# Reading a Nanobody Interface on a CheY-like Receiver Domain

The target has only one histidine, and it sits on an exposed loop where a binder can reach it. This target is the CheY-like receiver, AAA-type ATPase and DNA-binding domain-containing response regulator from Bacteria, and the sequence shown may be just one domain of it. The binder is a nanobody. Computed predictions, not laboratory affinities, supply every structure and every outcome below, so whether any design really binds is unknown.

Target sequence: MDPQTRIVLIDDDQDACDLLKMQLEDTGRMLVRYNTNGAEALNFITQELPDIAILDINMPDTHGVEIASMLAENSATSSIPILYLSGMVTPDEAGNMARGENTPSLISKGSPIEELIAAIDNLTTS

Starting nanobody: QVQLVESGGGLVQPGGSLRLSCVASGFTFKFYTMNWFRQAPGKEREFVAGVYPAGLGTYYADSVKGRFTVSRDDAKNTVYLQMNSLKPEDTGVYYCKREDNSGDPELWGQGTQVTVSS

Modelled complex:
């Protein structure tokens, strides 16, 4: 079996998590674990040590950029690529480039799944 | 107190420019997406532009792309809207809005009037 890309998804919407997990695992080469509680995100990611973390930018009482800042401060997690999800639109003018230049660091939840898959591949194959 | 205060509106001729500011207080500004909306007389409030936190990018309504630029300065808790090549259709009250999590109260500024008239 080919190695699987291990993905952690942090998003408070369980139906969205279930759908994204199914869509990504349908590729046959991705394994998704998710946690709907943003307060648990730092510990969950630290225990999983995934190939990439996908963070909802806004969650009740939690912010994806705050989680990412804490991950960057810990040497065990600082190299994990971060991809943000937003309920708004994918940026017209990208700000910070994700690892693997030309890859957006934030994607709209309304985007086609192929766009998310491509971003994951680009951030994890370099 | 949690608030947003807009400024910088005024009367300008078509083709002119204005720069709006929105100063935030009472919350951790740097974690929030910030948006500008506007409301023309007799119309519903409409989205204009937004800026994600942490330098993640900006986004615009089609009607303002290429003419307006949104930016932020997290050290000053301020979001800006630079409006160039203004048209009469840009006339309205411009509001700053914090993009809210489901647990946060909705937060809007009081608005600043922009009038584009020859």
């Amino acid at each position: 079996m080919d190695p699987q890309t291990r993905i952690v998804l942090i998003d408070d919407d369980q139906d969205a998590c279930d759908l994204l997990k199914m869509q990504l695992e349908d590729t046959g080469r991705m394994l998704v674990r998710y946690n709907t509680n943003g307060a648990e995100a730092l510990n969950f990611i630290t225990q999983e040590l995934p190939d990439i973390a996908i963070l909802d930018i806004n969650m009740p009482d939690t912010h994806g950029v705050e989680i990412a800042s804490m991950l960057a401060e810990n040497s065990a997690t600082s190299s994990i690529p971060i991809l943000y999800l937003s309920g708004m639109v994918t940026p017209d003018e990208a700000g910070n480039m994700a690892r693997g230049e030309n890859t957006p660091s934030l994607i709209s939840k309304g985007s086609p799944i192929e766009e998310l898959i491509a971003a994951i591949d680009n951030l994890t194959t370099s | 107190q949690v608030q947003l205060v807009e400024s910088g509106g005024g009367l300008v001729q078509p083709g002119g420019s204005l720069r709006l500011s929105c100063v935030a207080s009472g919350f951790t500004f740097k974690f929030y997406t910030m948006n500008w909306f506007r409301q023309a007389p007799g119309k519903e409030r409409e989205f204009v532009a937004g800026v994600y936190p942490a330098g993640l990018g900006t986004y615009y309504a089609d009607s303002v792309k290429g003419r307006f630029t949104v930016s932020r300065d997290d050290a000053k808790n301020t979001v800006y809207l630079q409006m160039n090549s203004l048209k009469p259709e840009d006339t309205g009250v411009y509001y700053c809005k914090r993009e809210d999590n489901s647990g946060d109260p909705e937060l809007w500024g009081q608005g600043t009037q922009v009038t584009v008239s020859s």

Residues are numbered sequentially along each chain, so the nanobody numbers do not follow a standard antibody scheme.

The histidine is His63, at the end of a target loop that also carries Asn58, Met59 and Pro60. Val65 and Glu66 follow on a helix. Farther along lies a mostly apolar patch of Tyr84, Ser86, Met88, Val89 and Leu106, with acidic Asp92 and Glu93 at its edge.

In the starting design, Phe31 and Tyr32 of the first binding loop (CDR1) pack against His63. The second loop (CDR2) covers the apolar patch, with Tyr52 and Leu56 at its center. The third (CDR3) reaches Asn58, Met59 and Pro60. This design is the first parent, the reference for each variant until a better one replaces it.

## S102P

Ser102 sits in CDR3 and packs on the target's Pro60. The replacement swaps a small polar side chain for a rigid, apolar ring.

Scored S102P. Verdict: a predicted gain, and the variant becomes the parent.

Pro102 now touches Asn58 and Met59 as well as Pro60. Nearby, the binder's Asn101 gains a hydrogen bond to Asn58, and Thr33 packs on Met88. The likely reason is that proline offers more apolar surface to this loop than serine does.

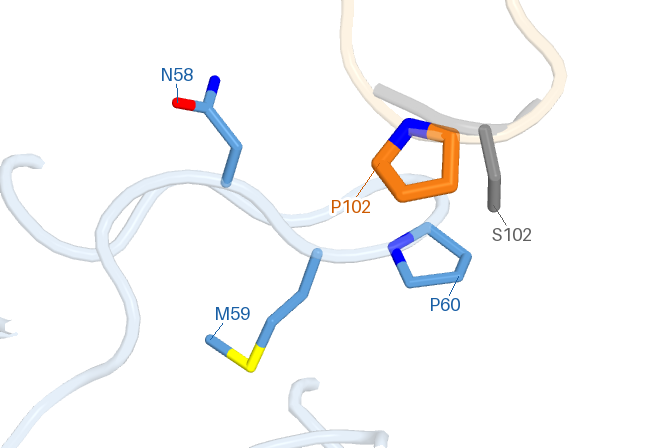
S102P in close-up, with the old side chain gray, the new one orange, and target residues Asn58, Met59 and Pro60 blue. Only one of the repeated predictions is pictured each time, with dashes for its possible hydrogen bonds; some don't hold up in repeat predictions, and the text doesn't count them.

## F31T

Phe31, in CDR1, lies across His63, Val65 and Glu66 of the target. Threonine is much smaller and has no aromatic ring.

Here's the takeaway for F31T: predicted binding deteriorates sharply, and the parent stays.

The model finds no placement it trusts, so there are no new contacts to read. Threonine probably offers too little surface to replace the ring against His63 and Val65.

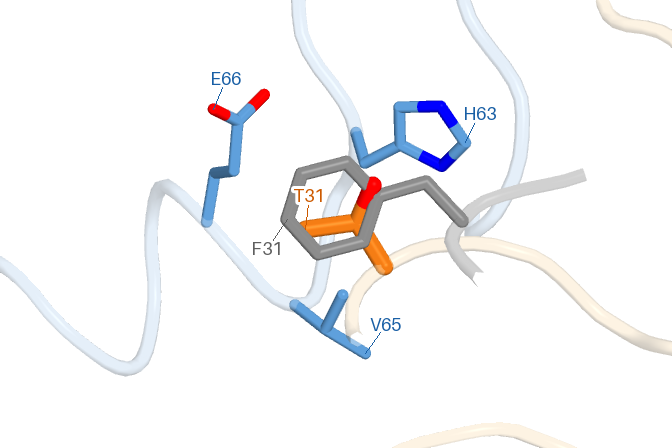
F31T beside target residues His63, Val65 and Glu66.

## Y59I

Tyr59, near the end of CDR2, packs on the target's Val89. Isoleucine keeps the apolar character but loses the ring and the hydroxyl.

For the Y59I variant, we'd expect binding to be weaker than the parent's, so the parent is unchanged.

The pose shifts. Ile59 turns up against Glu93 and Met97, while Thr33 loses Met88 and Tyr52 loses its packing on Ser86 and Met88. The new contacts seem not to repay what the neighbors give up.

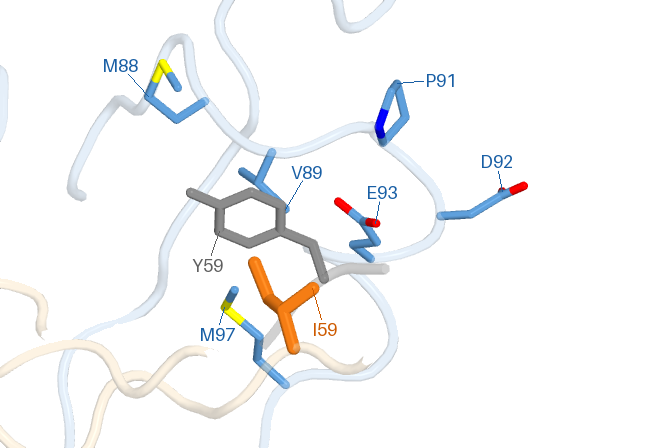
Y59I, with target residues Met88, Val89, Pro91, Asp92, Glu93 and Met97.

## Y52L + G57L + T58F

All three positions are in CDR2. Tyr52 hydrogen-bonds to Ser86 and to the backbone of Val89, and packs on Ser86, Met88, Pro91 and Leu106. Gly57 only grazes the target around Pro91 to Gly95. Thr58 pairs backbone to backbone with Asp92 and Glu93.

Scored Y52L + G57L + T58F. Verdict: a large predicted loss, and the parent is kept.

No reliable pose emerges. Leucine can make neither of Tyr52's side-chain hydrogen bonds, which may contribute, but the three replacements cannot be separated.

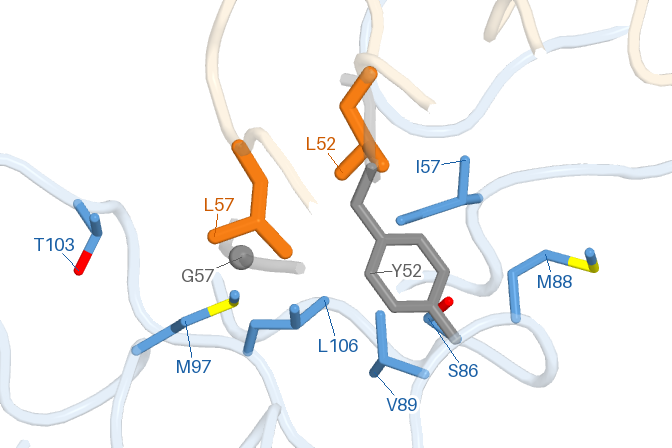
Y52L and G57L near target residues Ile57, Ser86, Met88, Val89, Met97, Thr103 and Leu106.

## P53M + T58N + N101L

Pro53, in CDR2, packs on Ile57 and Val65. Thr58 makes its backbone pairing with Asp92 and Glu93. Asn101, in CDR3, hydrogen-bonds to Asn58 and to the backbone of Met59 and Thr62, and packs on Asn58 and Met59.

Here's the takeaway for P53M + T58N + N101L: predicted binding deteriorates badly, and the parent holds its place.

The prediction gives no dependable position for the new side chains. Leucine gives up Asn101's polar bonds, a plausible cost here, though the trial does not show which replacement matters most.

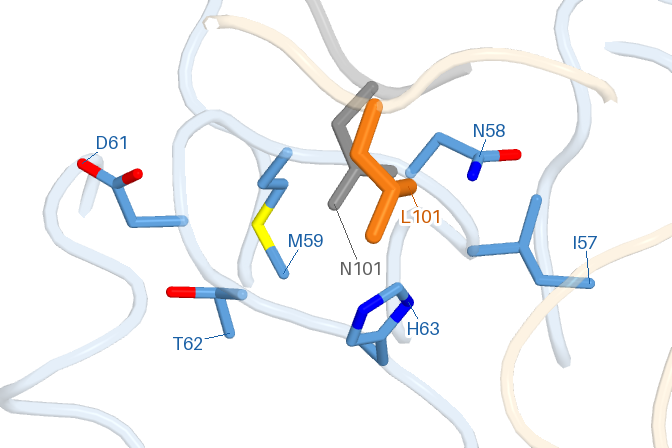
N101L laid onto the earlier design's pose, near target residues Ile57, Asn58, Met59, Asp61, Thr62 and His63.

## G57T + T58R + Y59S

These are three neighbors in CDR2. Gly57 makes only marginal contact, Thr58 contributes backbone bonds to Asp92 and Glu93, and Tyr59 packs on Val89.

For the G57T + T58R + Y59S variant, we'd expect binding to be far weaker than the parent's, which remains in use.

Again the model commits to no pose. Arginine's positive charge might have been expected to suit the nearby acidic residues, but any such benefit does not rescue the set. The loss of Tyr59's ring is one possible cause.

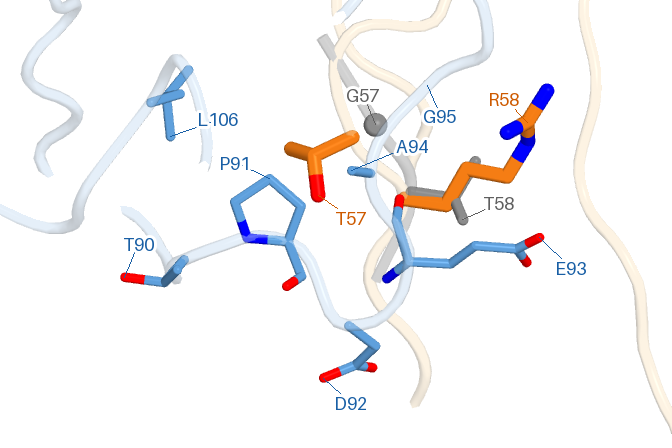
G57T and T58R laid onto the earlier design's pose, near target residues Thr90 to Gly95 and Leu106.

## L56I

Leu56, in CDR2, packs on the target's Tyr84 and Leu106. Isoleucine has the same size and polarity but branches differently.

Scored L56I. Verdict: a predicted loss, so the parent carries on.

Ile56 keeps both contacts and adds Pro104, yet the pose shifts around it. Tyr52 gains packing on Val89 and Met97 but loses Pro91 and its hydrogen bond to the backbone of Val89. Pro53 loses Ile57. The changed side-chain shape probably costs more among the neighbors than it gains at position 56.

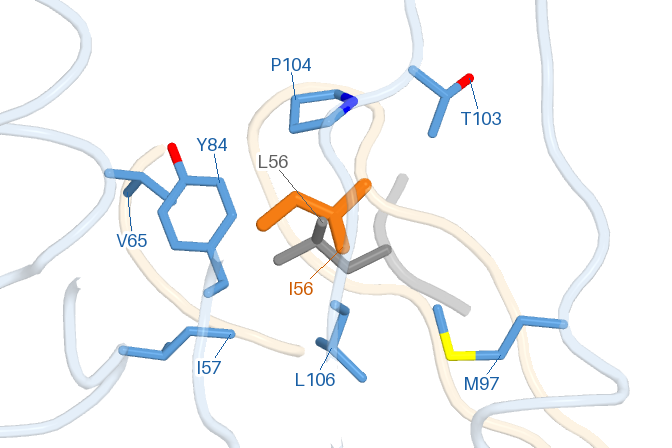
L56I, with target residues Ile57, Val65, Tyr84, Met97, Thr103, Pro104 and Leu106.

## A54L + Y59T + D100L

Ala54 packs on Val65 and Tyr59 on Val89, both from CDR2. Asp100, in CDR3, makes only slight contact with Asn58.

Here's the takeaway for A54L + Y59T + D100L: predicted binding deteriorates by a wide margin, and the parent stands.

No trustworthy pose results. Threonine, like the other replacements tried at 59, lacks the aromatic ring, but the larger Leu54 or the loss of charge at 100 could be equally responsible.

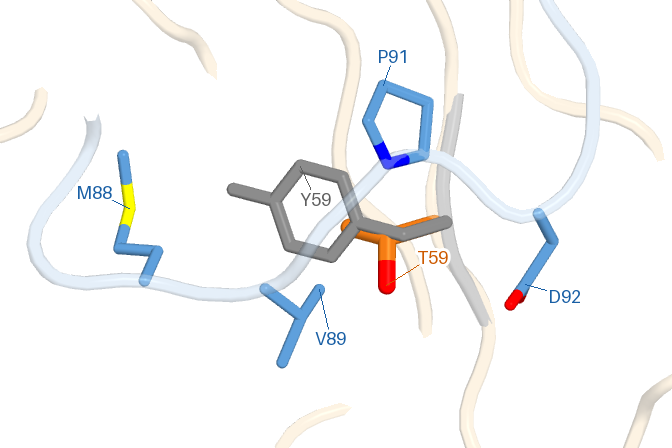
Y59T laid onto the earlier design's pose, near target residues Met88, Val89, Pro91 and Asp92.

## Y32N + T33G + D100R

Tyr32 and Thr33 are adjacent in CDR1, the first packing on His63 and the second on Met88. Asp100 still only skims Asn58.

For the Y32N + T33G + D100R variant, we'd expect binding to be much weaker than the parent's, and the parent is retained.

Asn32 stays on His63 and adds a hydrogen bond to it, Gly33 has no steady contact, and Arg100 does little more than Asp100 did. The pose also shifts: Tyr52 loses Pro91 and its bond to the Val89 backbone, and Pro53 loses Ile57. Tyr52 does pick up Val89 and Met97, and Leu56 picks up Pro104. Glycine has no side chain to pack on Met88, which may be part of the cost.

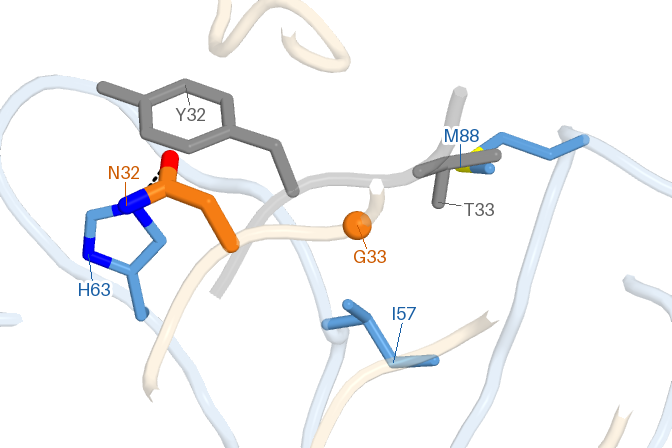
Y32N and T33G near target residues Ile57, His63 and Met88.

## L56F + D100E + P102N

Leu56 packs on Tyr84 and Leu106, Asp100 lies at the margin by Asn58, and Pro102 covers Asn58, Met59 and Pro60.

Scored L56F + D100E + P102N. Verdict: a large predicted loss, with no change of parent.

The side chains cannot be placed with confidence. Phenylalanine may be too bulky for Leu56's site, and asparagine is a more polar partner for the loop than proline, but nothing here separates the two.

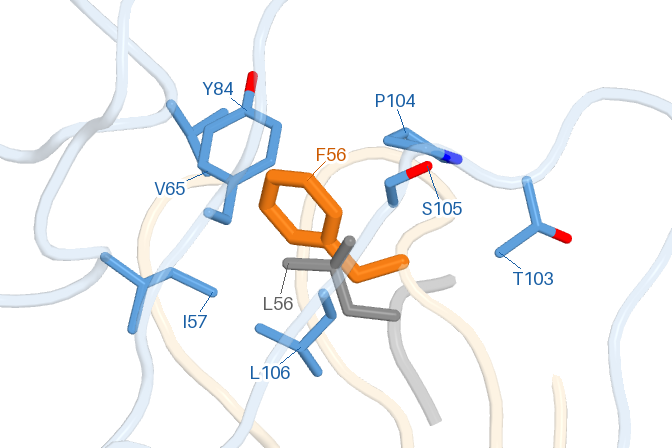
L56F near target residues Ile57, Val65, Tyr84, Thr103, Pro104, Ser105 and Leu106.

## G55N + G57S + P102I

Gly55, in CDR2, pairs backbone to backbone with the target's Gly95. Gly57 is a near bystander, and Pro102 packs on Asn58, Met59 and Pro60.

Here's the takeaway for G55N + G57S + P102I: predicted binding deteriorates greatly, and the parent persists.

The pose is too uncertain to interpret. A side chain at 55 could crowd the close backbone pairing, although Ile102 may share the blame.

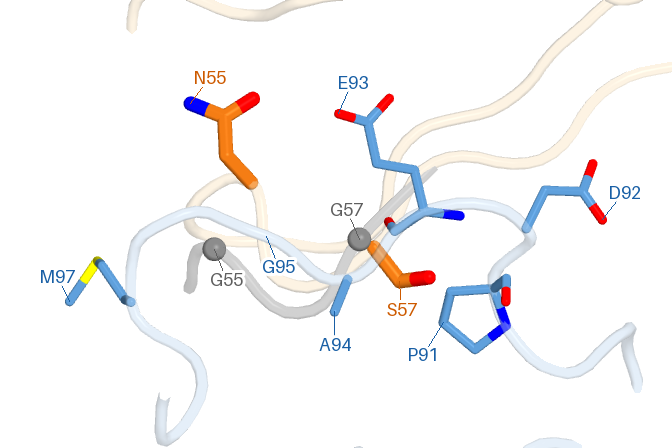
G55N and G57S laid onto the earlier design's pose, near target residues Pro91 to Gly95 and Met97.

## Y52F + T58S + N101L

Tyr52 bonds to Ser86 and the Val89 backbone while packing on Ser86, Met88, Pro91 and Leu106. Thr58 holds its backbone pairing with Asp92 and Glu93. Asn101 bonds to Asn58 and to the backbone of Met59 and Thr62, and packs on Asn58 and Met59.

For the Y52F + T58S + N101L variant, we'd expect binding to be stronger than the parent's. It becomes the new parent.

Phe52 packs on Ile57, Ser86, Met88, Val89, Met97 and Leu106. Leu101 reaches Asn58, Asp61, Thr62 and His63, while Ser58 merely brushes Met97. Phe31 gains a backbone hydrogen bond to His63, and Leu56 gains Pro104. In exchange, Tyr60 and Lys65 both lose their contacts with Asp92. The broader apolar packing probably outweighs the lost polar bonds, but the credit belongs to the set.

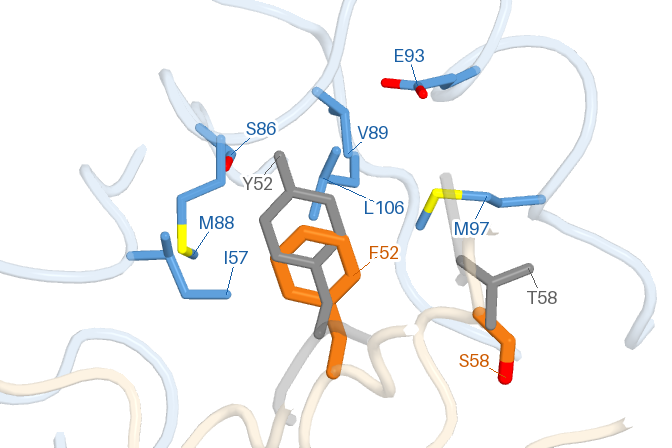
Y52F and T58S near target residues Ile57, Ser86, Met88, Val89, Glu93, Met97 and Leu106.

## F31Y + Y32T + P102V

Phe31 packs on His63, Val65 and Glu66, with its backbone bonded to His63. Tyr32 packs on His63, and Pro102 on Asn58, Met59 and Pro60.

Scored F31Y + Y32T + P102V. Verdict: a large predicted loss, and the parent remains.

Tyr31 and Thr32 keep the listed contacts of the residues they replace, but Val102 holds only Pro60. Pro53 loses Ile57 and Leu101 loses Asn58. The binder's Asp104 also moves away from the target's Asp61, which should ease a like-charge clash. Thinner packing around position 102 is a reasonable suspect, though not an isolated one.

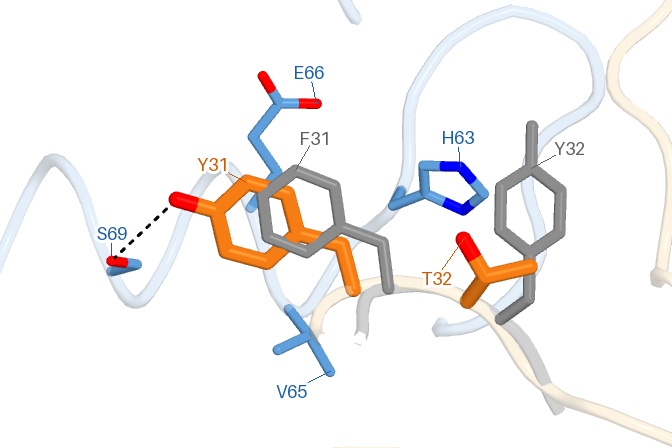
F31Y and Y32T near target residues His63, Val65, Glu66 and Ser69.

## L101N

Leu101 packs on Asn58, Asp61, Thr62 and His63. This single replacement restores the original asparagine in the current parent.

Here's the takeaway for L101N: predicted binding deteriorates strongly, and the parent keeps its leucine.

Asn101 recovers its hydrogen bonds to Asn58 and to the backbone of Met59 and Thr62, and packs on Asn58 and Met59. It loses the packing on Asp61 and His63, and Pro53 loses Ile57. In this background, the polar bonds apparently do not make up for leucine's apolar packing.

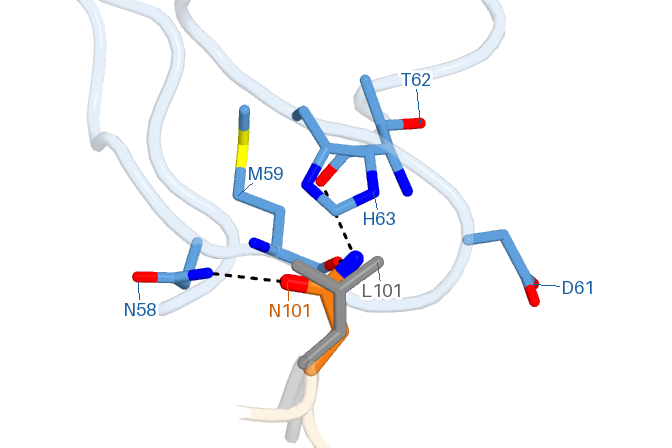
L101N near target residues Asn58, Met59, Asp61, Thr62 and His63.

## Y32F + L56I + L101V

Tyr32 packs on His63, Leu56 on Tyr84, Pro104 and Leu106, and Leu101 on Asn58, Asp61, Thr62 and His63.

For the Y32F + L56I + L101V variant, we'd expect binding to be far weaker than the parent's, and the parent is not displaced.

Phe32 and Ile56 keep their predecessors' contacts, but Val101 barely reaches Asn58. New backbone bonds link Ser58 to Ala98 and Asp100 to Asn58, Pro53 loses Ile57, and Asp104 is no longer close to Asp61. Valine is shorter than leucine, which likely explains the lost contacts at 101, if not the whole result.

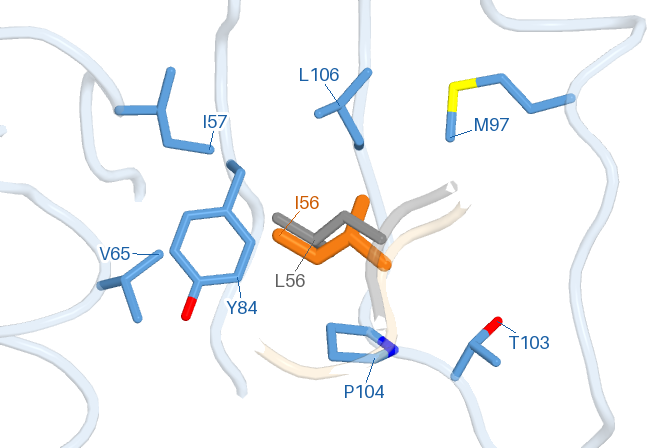
L56I in the later parent, near target residues Ile57, Val65, Tyr84, Met97, Thr103, Pro104 and Leu106.

## F31M + G57R + S58D

Phe31 packs on His63, Val65 and Glu66 and bonds to His63 through its backbone. Gly57 and Ser58 each make only light contact with Met97.

Scored F31M + G57R + S58D. Verdict: a large predicted loss, leaving the parent as it was.

The model offers no pose worth reading. Methionine is apolar but not aromatic, so the missing ring may matter, as with F31T. The two new charges in CDR2 are equally open to suspicion.

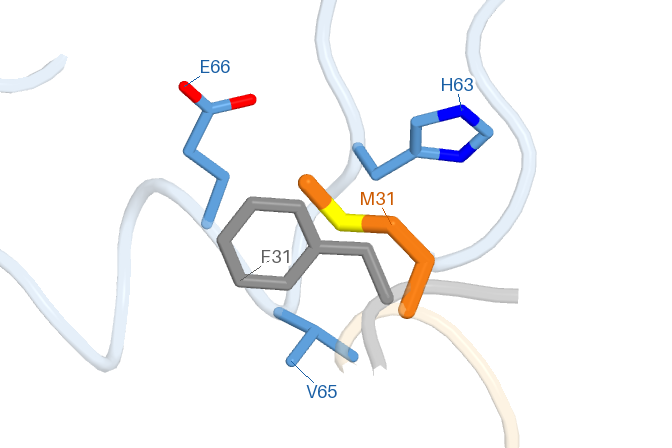
F31M near target residues His63, Val65 and Glu66.

## T33L

Thr33, in CDR1, packs on Met88. Leucine is larger and fully apolar.

Here's the takeaway for T33L: predicted binding holds steady, and the parent is kept.

Leu33 still packs on Met88, but Phe52 loses its own contact there. One contact may simply offset the other.

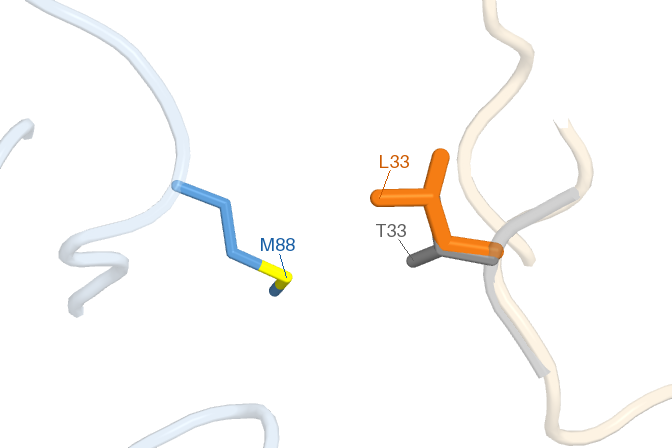
T33L beside target residue Met88.

## The final design

The overall best is the parent formed by S102P followed by Y52F + T58S + N101L. Its binding is predicted to be far stronger than the starting design's, and its modelled interface is confident.

Final nanobody: QVQLVESGGGLVQPGGSLRLSCVASGFTFKFYTMNWFRQAPGKEREFVAGVFPAGLGSYYADSVKGRFTVSRDDAKNTVYLQMNSLKPEDTGVYYCKREDLPGDPELWGQGTQVTVSS

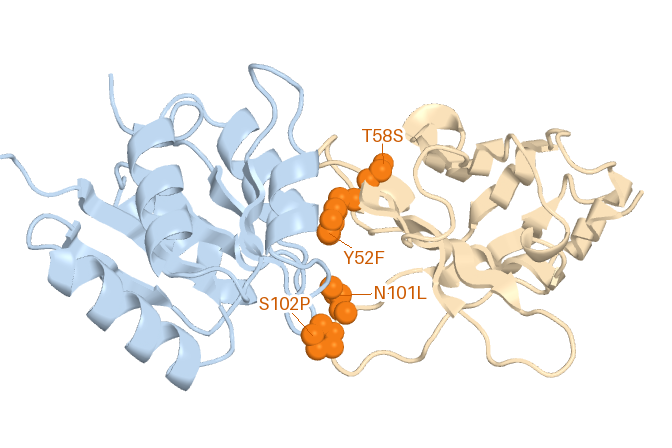
The whole final complex, with the target pale blue, the binder pale orange, and the side chains that differ from the start shown as orange spheres.

## What this target wants from a binder

The predictions favor an aromatic residue at binder position 31, against His63, Val65 and Glu66. Phenylalanine is the safest choice: threonine alone is costly, while tyrosine and methionine were tried only alongside other replacements.

At 52, they favor phenylalanine over the apolar patch from Ile57 to Leu106, though its benefit was never separated from its partners'. Leucine is the better choice at 56, since isoleucine alone weakens the prediction even while keeping its contacts. Tyrosine is best kept at 59, where isoleucine alone does worse.

Against the target's 58 to 63 loop, the predictions favor proline at 102 and leucine at 101. Proline's advantage over serine comes from a single replacement. Leucine's advantage over asparagine is equally direct, but only with Phe52 and Ser58 in place, because an earlier set containing N101L failed. Position 33 tolerates either threonine or leucine against Met88.

What to avoid is less certain. Every set that altered Gly55, Gly57 or Asp100 did much worse, but none of these positions was tested alone. The final design also leaves the binder's Asp104 close to the target's Asp61, an unfavorable pairing of like charges that no trial addressed directly. Overall, the predictions favor well-fitted apolar and aromatic packing here, even at the cost of some hydrogen bonds.